Our target was a bacterial IclR-ED domain-containing protein.

Target sequence: MKLSYIEDLIDDHGQITLGYMSPVGCVAIANDESNSLAMLKQRPGESLQQLLERLDCAIASAVEDGEYLDEINPH

Starting antibody Fv, numbered sequentially along each chain: VH: EVHLQQSGPELVKPGASVKMSCKTSGYTFTTYFMHWMKQSHGKSLEWIGGIFPLNGSTTYNQKFKVRATLTVGRSSSTAYMDLRSLTSEDSAVYYCVRYDVYGREIKSVWGAGTTVTVSS VL: DIVLTQSPGSLTVSLGQRATISCRASESVRKYAQIRLHWYQQKPGQSPKLLIYRASNLEFGIPARFNGSGSGTDFALTINPVEADDVATYFCQQTATGQHTFGGGTKLEIK

Predicted structure:
Amino acid sequence: MKLSYIEDLIDDHGQITLGYMSPVGCVAIANDESNSLAMLKQRPGESLQQLLERLDCAIASAVEDGEYLDEINPH
Amino acid sequence: EVHLQQSGPELVKPGASVKMSCKTSGYTFTTYFMHWMKQSHGKSLEWIGGIFPLNGSTTYNQKFKVRATLTVGRSSSTAYMDLRSLTSEDSAVYYCVRYDVYGREIKSVWGAGTTVTVSS
Amino acid sequence: DIVLTQSPGSLTVSLGQRATISCRASESVRKYAQIRLHWYQQKPGQSPKLLIYRASNLEFGIPARFNGSGSGTDFALTINPVEADDVATYFCQQTATGQHTFGGGTKLEIK
Repeated sequence: MKLSYIEDLIDDHGQITLGYMSPVGCVAIANDESNSLAMLKQRPGESLQQLLERLDCAIASAVEDGEYLDEINPH
Repeated sequence: EVHLQQSGPELVKPGASVKMSCKTSGYTFTTYFMHWMKQSHGKSLEWIGGIFPLNGSTTYNQKFKVRATLTVGRSSSTAYMDLRSLTSEDSAVYYCVRYDVYGREIKSVWGAGTTVTVSS
Repeated sequence: DIVLTQSPGSLTVSLGQRATISCRASESVRKYAQIRLHWYQQKPGQSPKLLIYRASNLEFGIPARFNGSGSGTDFALTINPVEADDVATYFCQQTATGQHTFGGGTKLEIK
């Protein structure tokens, strides 16, 4: 499993959080020093590995394309 | 609707500390940074720092790092700023600010500000 | 820290004219593939309001007569045509580094 955008984010003093967030459920969240980059909610049937791979792609979208994903908050 | 409700004005003496609050509603508090800004009367804005409520991580403006402490109360969806060793130069309006990033759009939501007056 | 220098400090124009406000950065304000320079409007007694994000993107609900431009270290906010409601102070901000900074502000007045 290659998580290159997660690795680069951590090397740039960013963080990821994987865990339970009531009432949303299992979430995967990425941030740099001043901004949230991606906020994902685990889908039905999605494994933890698949969720982390999807987070890596979501970070790529934020840093490469300026497209920010937020599946947790109302829009 | 996203709303940031800041605590009321503070009148304090030099050398004191003040702790102000920013109560949030309308979004999941833990998923976005809360930033704090200072504005002295008739002057520009200064960024004090930011806190990520999910894990408590902070980034500070080095000018304020010694005297400012950012914290959160997750269960109350409230951000706090403690500012210590106040002088007359700390008399200002202090704002909490949340940046909202979604898709390709950025928005910012500002509190109304907390006025701090430091007088002898 | 990245110093943002705004000019002019104040600007007086007639209704219907063009107003241009400059912001010069002491170094690049790019992080990742994005220019992290923003423009705010502040009316007396009010909180700042975001007008333009990432140099040239108009915030939702902001009139199209506001325009952001520039690249590298030189940026501009243009208001055309200027309306009475535009009397305010305007600030640029950079968030490209871990040390966010603001320009000194430009007061816009109408004669």

Every structure and every shift in binding here was computed by a model, not measured.

The first design, with heavy Val101 to Ile, Tyr102 to Phe and Ile106 to Met plus light Gly98 to Ser, was predicted to grip the target about as tightly as our reference, the starting antibody. Phe102 moved from target His75 toward Leu37, Met39 and Tyr68, Ile101 reached Asn35, and Ser98 settled against Glu33, while Met106 made no lasting contact. Losses elsewhere, at target Ile72 and Ala62, may have offset these gains, and the reference stood.

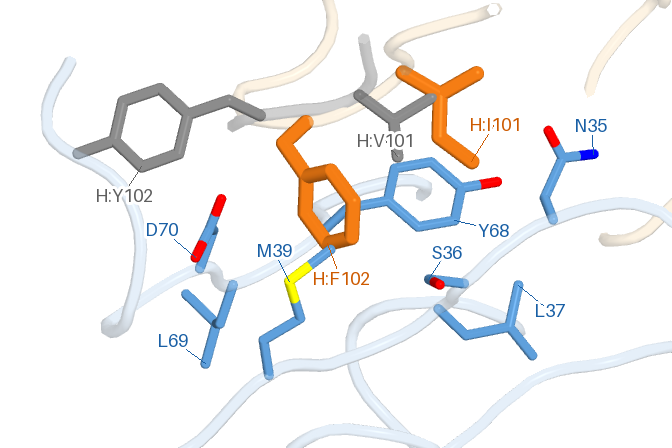
Heavy Tyr102 to Phe and Val101 to Ile, with old side chains gray, new ones orange, and target residues including Asn35, Tyr68 and Asp70 blue. The close-ups each come from a single predicted structure, whose polar contacts are dashed; a bond that most other predictions lack is treated as absent in the text.

Introduced into the reference, heavy Phe52 to Ser, Ser57 to Ala and Tyr102 to Phe plus light Arg54 to Gly produced a loss in predicted binding. Phe102 kept the tyrosine's partners, and Arg54 had only grazed the target. The likelier costs lay in heavy CDR2, which lost its ring against target Asn31 and a hydrogen bond to Gln15.

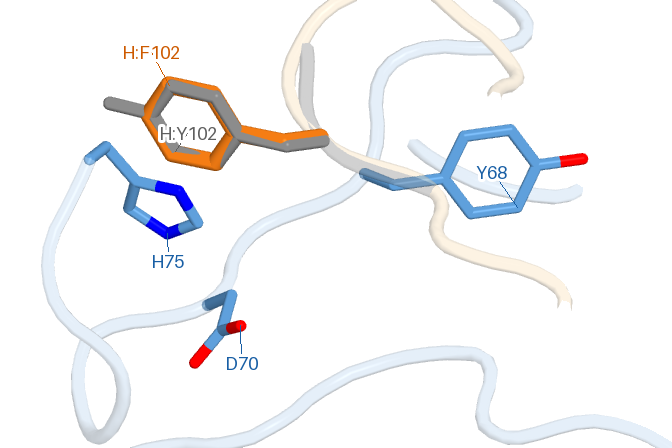
Heavy Tyr102 to Phe, beside target Tyr68, Asp70 and His75.

With heavy Phe33 to His alone, predicted affinity increased. Histidine kept the ring's packing against target Asn31, Glu33, Ser34 and Asn35 and added hydrogen bonds to the backbone from Asp32 to Ser34. A polar ring apparently suited this loop, even though heavy Thr59 lost its bond to Glu33. This became the reference.

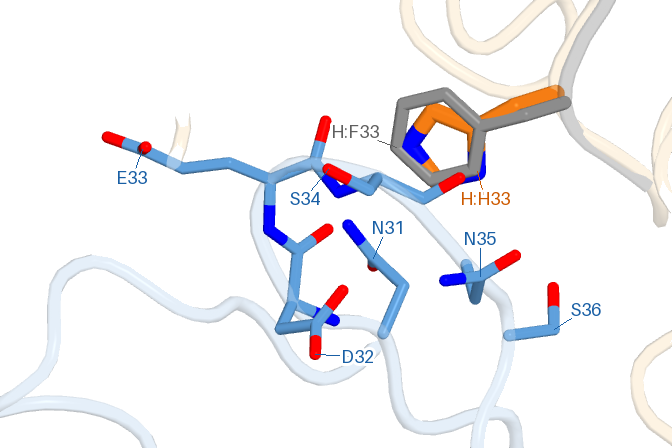
Heavy Phe33 to His, with target Asn31 through Ser36.

The form carrying heavy Tyr27 to Ile, His33 to Arg and Leu54 to Thr plus light Arg36 to Phe was predicted to grip far less tightly. Arg33 bonded to the backbone of target Asp32 but lacked the ring's packing. Thr54 lost target Ile29, Phe36 could not keep the hydrogen bond to Tyr68, and heavy Thr28 lost its bonds to Asn73, so the damage may have been shared.

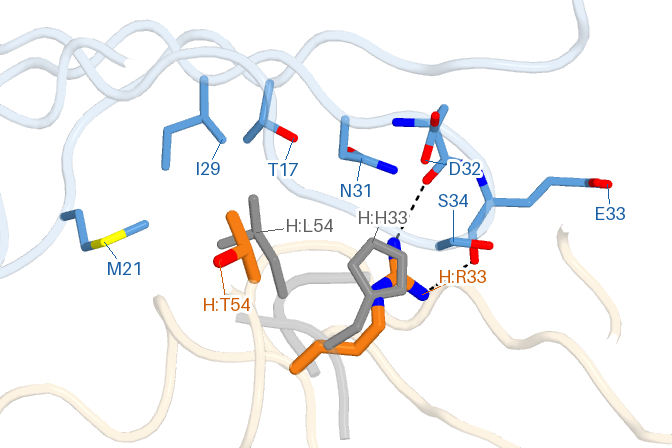
Heavy His33 to Arg and Leu54 to Thr, near target Thr17, Ile29 and Asp32.

On its own, heavy His35 to Ile produced a large loss in modelled binding. The histidine had rested against target Ser34 and hydrogen-bonded to its backbone. Isoleucine, with no polar group in its side chain, did neither, which suggested that this small contact was an anchor.

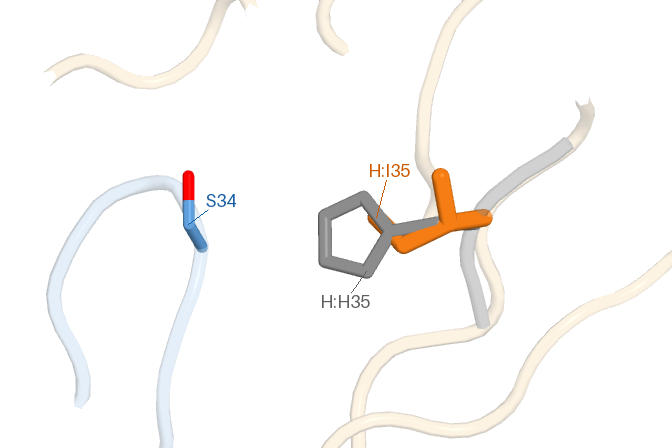
Heavy His35 to Ile, beside target Ser34.

For light Ala33 to Asn, predicted affinity was roughly maintained. Alanine had made a backbone hydrogen bond with target Val63 and leaned on Glu64, whereas asparagine only brushed them. That helical patch seemed forgiving, and the change was not kept.

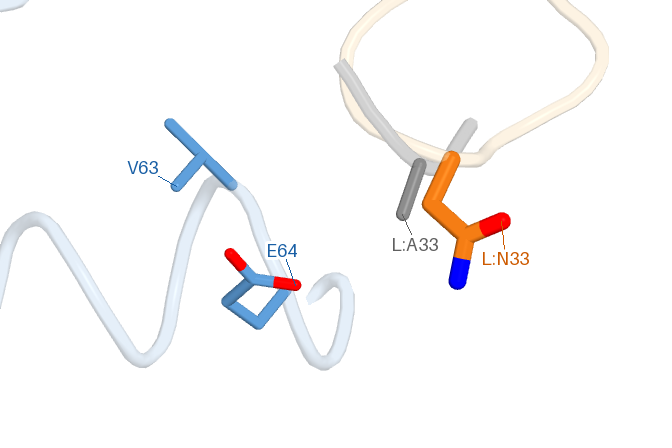
Light Ala33 to Asn, beside target Val63 and Glu64.

The design pairing heavy Tyr27 to Phe with light His100 to Ser was expected to grip less tightly. Phe27 lost a faint contact with target Asn73, and the short serine lost histidine's hydrogen bond to Ser34. Either could have contributed, so this did not establish that the bond was essential.

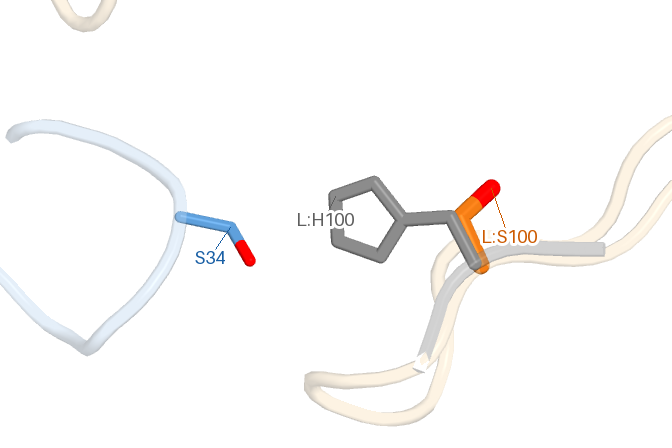
Light His100 to Ser, beside target Ser34.

Introduced together, heavy Thr28 to Asn and light Ala33 to Asn produced a gain in predicted binding and became the reference. Heavy Asn28 still hydrogen-bonded to target Asn73 but gave up a backbone bond there and packing on Ile72. Light Asn33 now bonded to the backbone of Glu64. Since the light change alone had been neutral, the gain probably came from Asn28 or the pairing, though the contacts did not explain it.

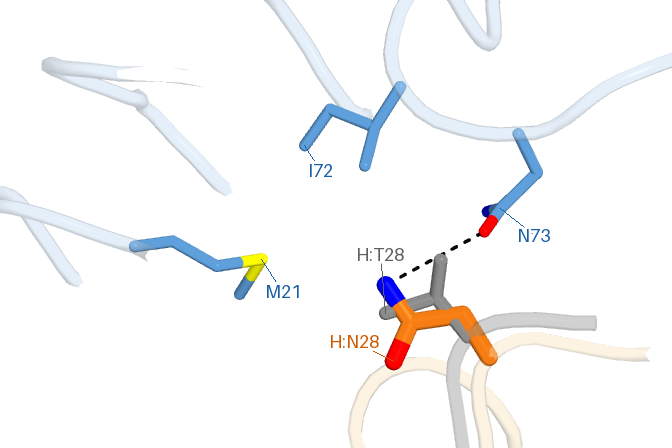
Heavy Thr28 to Asn, near target Met21, Ile72 and Asn73.

With heavy Ser108 to Ala, computed affinity held about level, and the reference stayed. Neither side chain engaged the target steadily from this CDR3 position, so the hydroxyl appeared dispensable.

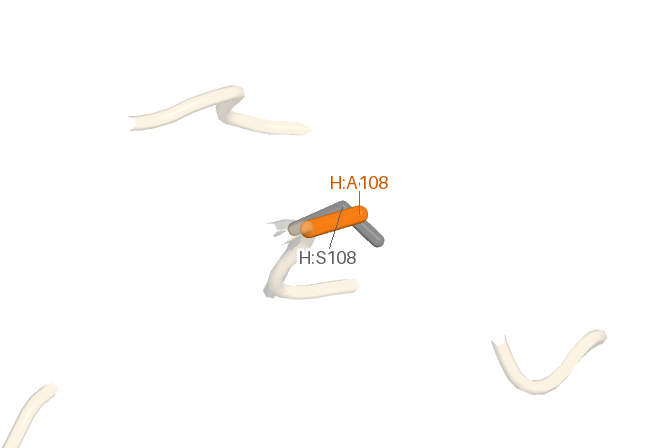
Heavy Ser108 to Ala, with no target residue close enough to draw.

The form with heavy His35 to Leu and Tyr102 to Asp was predicted to hold far less tightly. Again, an aliphatic residue at heavy 35 lost target Ser34. Asp102 made backbone bonds to target Asn35 and Tyr68, but surrendered the ring's packing on Asp70 and His75, and its charge may have been unwelcome on this acidic surface.

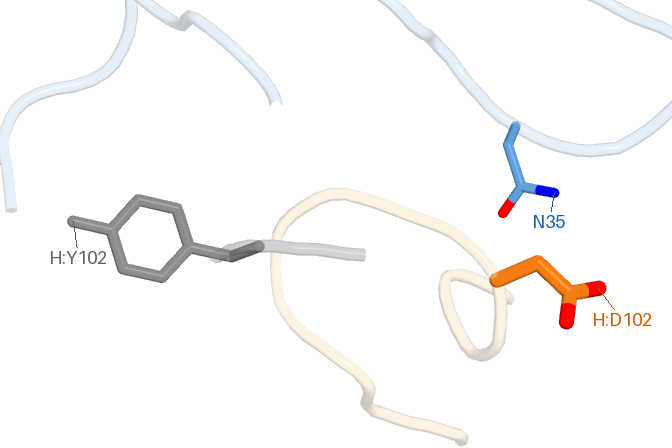
Heavy Tyr102 to Asp near target Asn35, with the old binder laid onto the new pose.

Placed in the reference, heavy Gly103 to His and light Asn33 to Pro caused a large loss in predicted binding. Glycine's backbone bond with target Tyr68 vanished, perhaps because the bulkier residue shifted the loop. Proline, which has no amide hydrogen to donate, lay against target Val63 and Glu64 without asparagine's hydrogen bond.

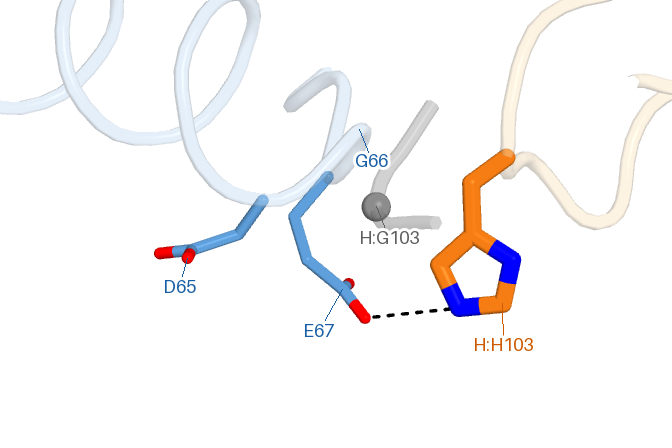
Heavy Gly103 to His near target Asp65, Gly66 and Glu67, with the old binder laid onto the new pose.

For heavy Phe52 to Arg, Asn55 to Arg, Thr59 to Glu and Asp100 to Ile, predicted affinity fell sharply. Phe52 had lain against target Asn31, and Asn55 had bonded to Gln15. Neighbouring arginines might have crowded that strand surface, but the model could not place this antibody reliably, leaving its contacts unknown.

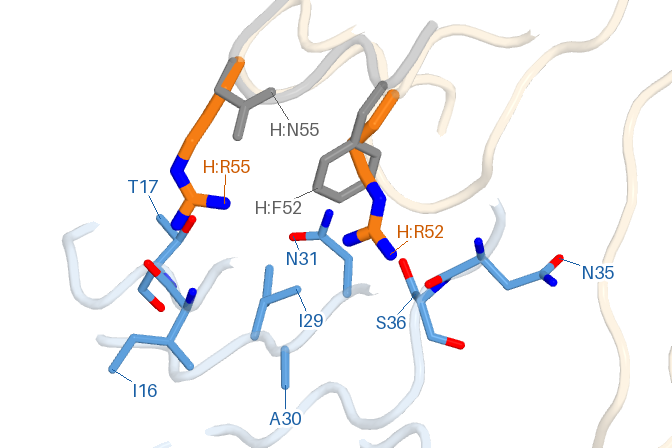
Heavy Phe52 to Arg and Asn55 to Arg near target Thr17, Ile29 and Asn31, with the variant laid onto the earlier design's pose.

The design combining heavy Val101 to Phe with light Arg36 to Gly, Gly98 to Ser and His100 to Gln was predicted to grip more tightly. Phe101 offered a larger surface to the same target residues, Asn35 and Tyr68, while Ser98 gained packing and a hydrogen bond at Glu33. These may have outweighed the bonds that light 36 and 100 lost to Tyr68 and Ser34. All four changes entered the reference, with none isolated as the cause.

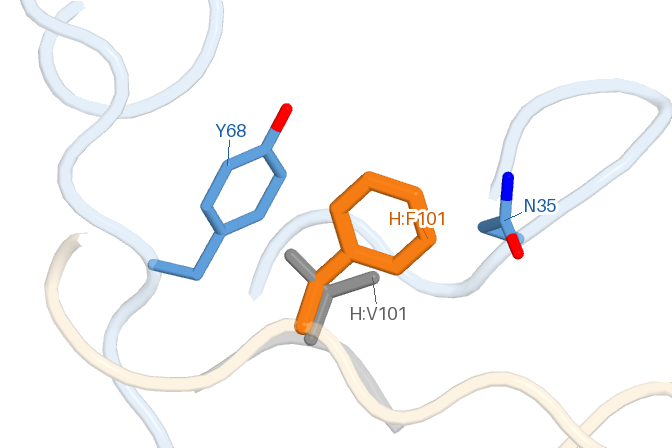
Heavy Val101 to Phe, beside target Asn35 and Tyr68.

Added to that reference, heavy Thr31 to Ile and Asn55 to Ser plus light Tyr32 to Val and Asn33 to Lys produced a large loss in computed binding. Ser55 kept the bond to target Gln15, and Lys33 traded bonds to the target's backbone for a salt bridge with Glu64. The missing hydroxyls may have mattered more: Ile31 lost the bond to Asn73, and Val32 lost both the bond to Asp32 and packing on Leu37.

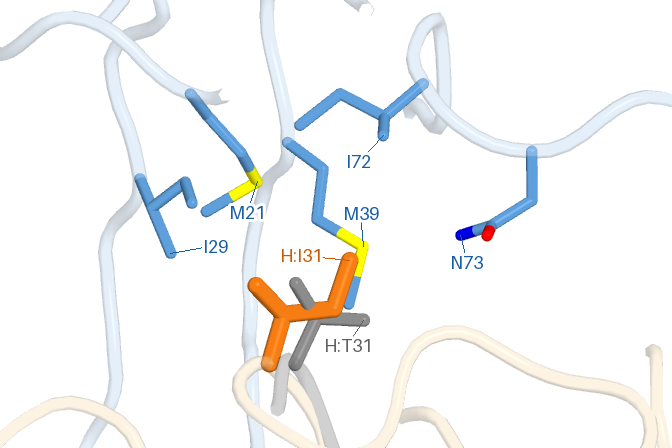
Heavy Thr31 to Ile, among target Met21, Ile29, Met39, Ile72 and Asn73.

With heavy Phe101 to Ala and Gly103 to Asn plus light Lys31 to Phe and Tyr32 to Phe, predicted affinity decreased. The light changes removed the salt bridge and hydrogen bond to target Asp32, and Ala101 no longer reached Asn35. Those seemed the likelier causes, since Asn103 preserved the backbone bond with Tyr68.

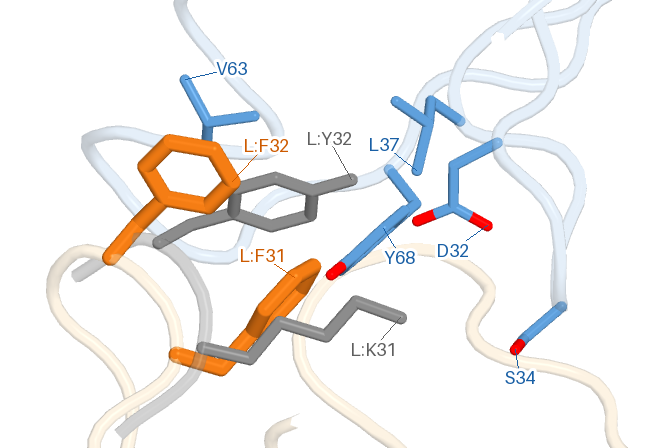
Light Tyr32 to Phe and Lys31 to Phe, near target Asp32, Leu37 and Val63.

The form with heavy Phe52 to Arg and Gly103 to Lys was modelled as gripping far less tightly. Arg52 gained hydrogen bonds to target Gln15, Thr17 and Asn31, and Lys103 paired with Asp70. But the backbone pairing with Tyr68 went, as did heavy Leu54's contact with Ile29 and heavy Arg104's salt bridge to Glu67. The new polar contacts apparently could not repay the disturbed fit.

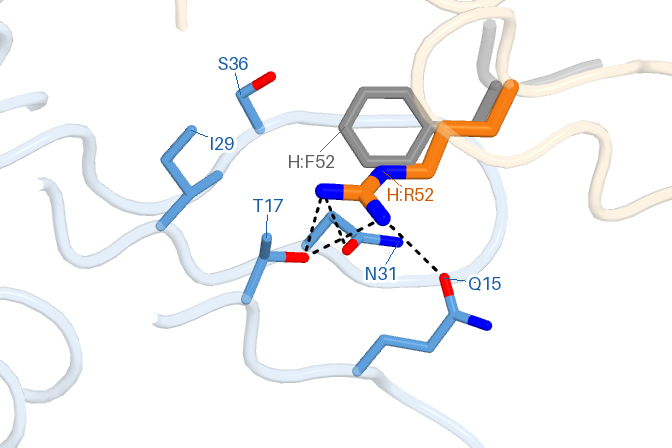
Heavy Phe52 to Arg, near target Gln15, Thr17, Ile29 and Asn31.

Introduced into the reference, light Asn33 to Lys and Arg54 to Asn made little net difference to predicted binding and were not kept. Lys33 retained the backbone bond with target Val63 and swapped a hydrogen bond for a salt bridge at Glu64, plausibly an even trade. Asn54 lost only glancing contacts.

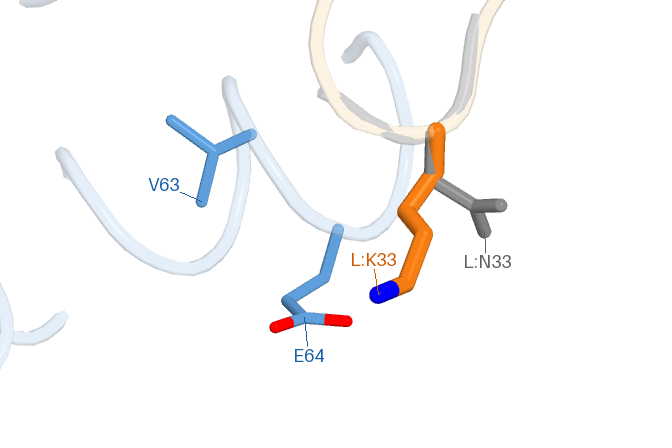
Light Asn33 to Lys, beside target Val63 and Glu64.

For heavy Phe101 to Tyr with light Asn33 to Ala, expected affinity was about maintained, and the reference stood. Tyr101 covered target Asn35 and Tyr68 as phenylalanine had. Ala33 lost the hydrogen bond to Glu64 but kept its packing there and the backbone bond with Val63, which apparently sufficed.

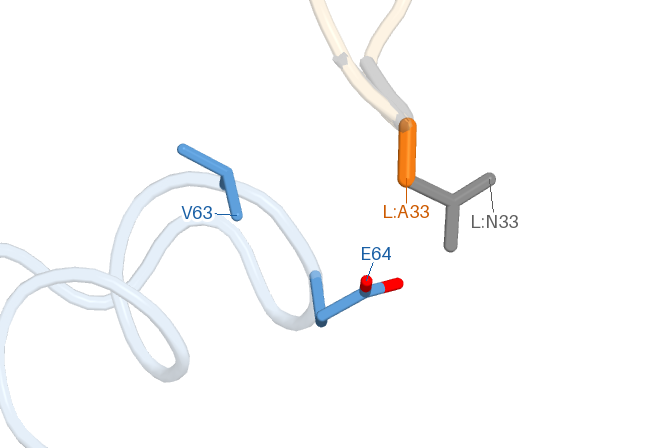
Light Asn33 to Ala, beside target Val63 and Glu64.

The best design overall carried heavy Thr28 to Asn, Phe33 to His and Val101 to Phe, with light Ala33 to Asn, Arg36 to Gly, Gly98 to Ser and His100 to Gln. It had a confidently modelled interface and was predicted to bind far better than the start.

Its sequence: VH: EVHLQQSGPELVKPGASVKMSCKTSGYNFTTYHMHWMKQSHGKSLEWIGGIFPLNGSTTYNQKFKVRATLTVGRSSSTAYMDLRSLTSEDSAVYYCVRYDFYGREIKSVWGAGTTVTVSS VL: DIVLTQSPGSLTVSLGQRATISCRASESVRKYNQIGLHWYQQKPGQSPKLLIYRASNLEFGIPARFNGSGSGTDFALTINPVEADDVATYFCQQTATSQQTFGGGTKLEIK

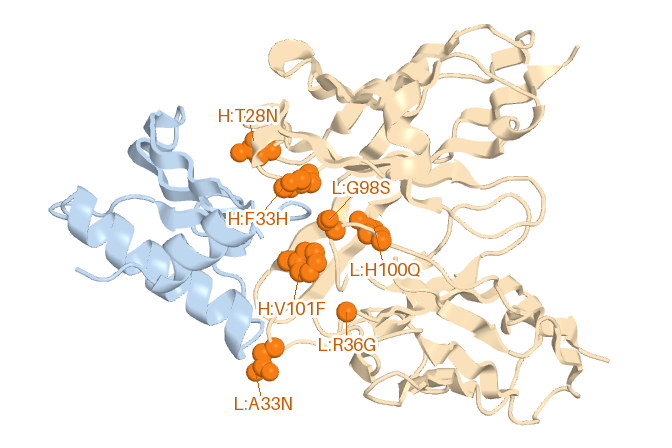
The whole final complex, target pale blue and binder pale orange, with side chains that differ from the start as orange spheres.

So what did this target want? Most clearly, the predictions favored histidines at heavy 33 and 35, whose rings both packed against the target loop around Ser34 and bonded to its backbone. On the weaker evidence of combined changes, they favored polar partners for that loop's acids: light Lys31 and Tyr32 for Asp32, and light Ser98 for Glu33. They also favored heavy Asn28 and Thr31 bonding to target Asn73, hydrophobic heavy Phe52 and Leu54 on the strands, and aromatic rings at heavy 101 and 102, with heavy Gly103 pairing backbones with target Tyr68.

Light 33 tolerated alanine, asparagine or lysine. The predictions argued against aliphatic residues at heavy 35, and against designs that put arginine at heavy 33 or 52, added bulk at heavy 103, or stripped target Asp32 of its partners, even when new contacts appeared in exchange.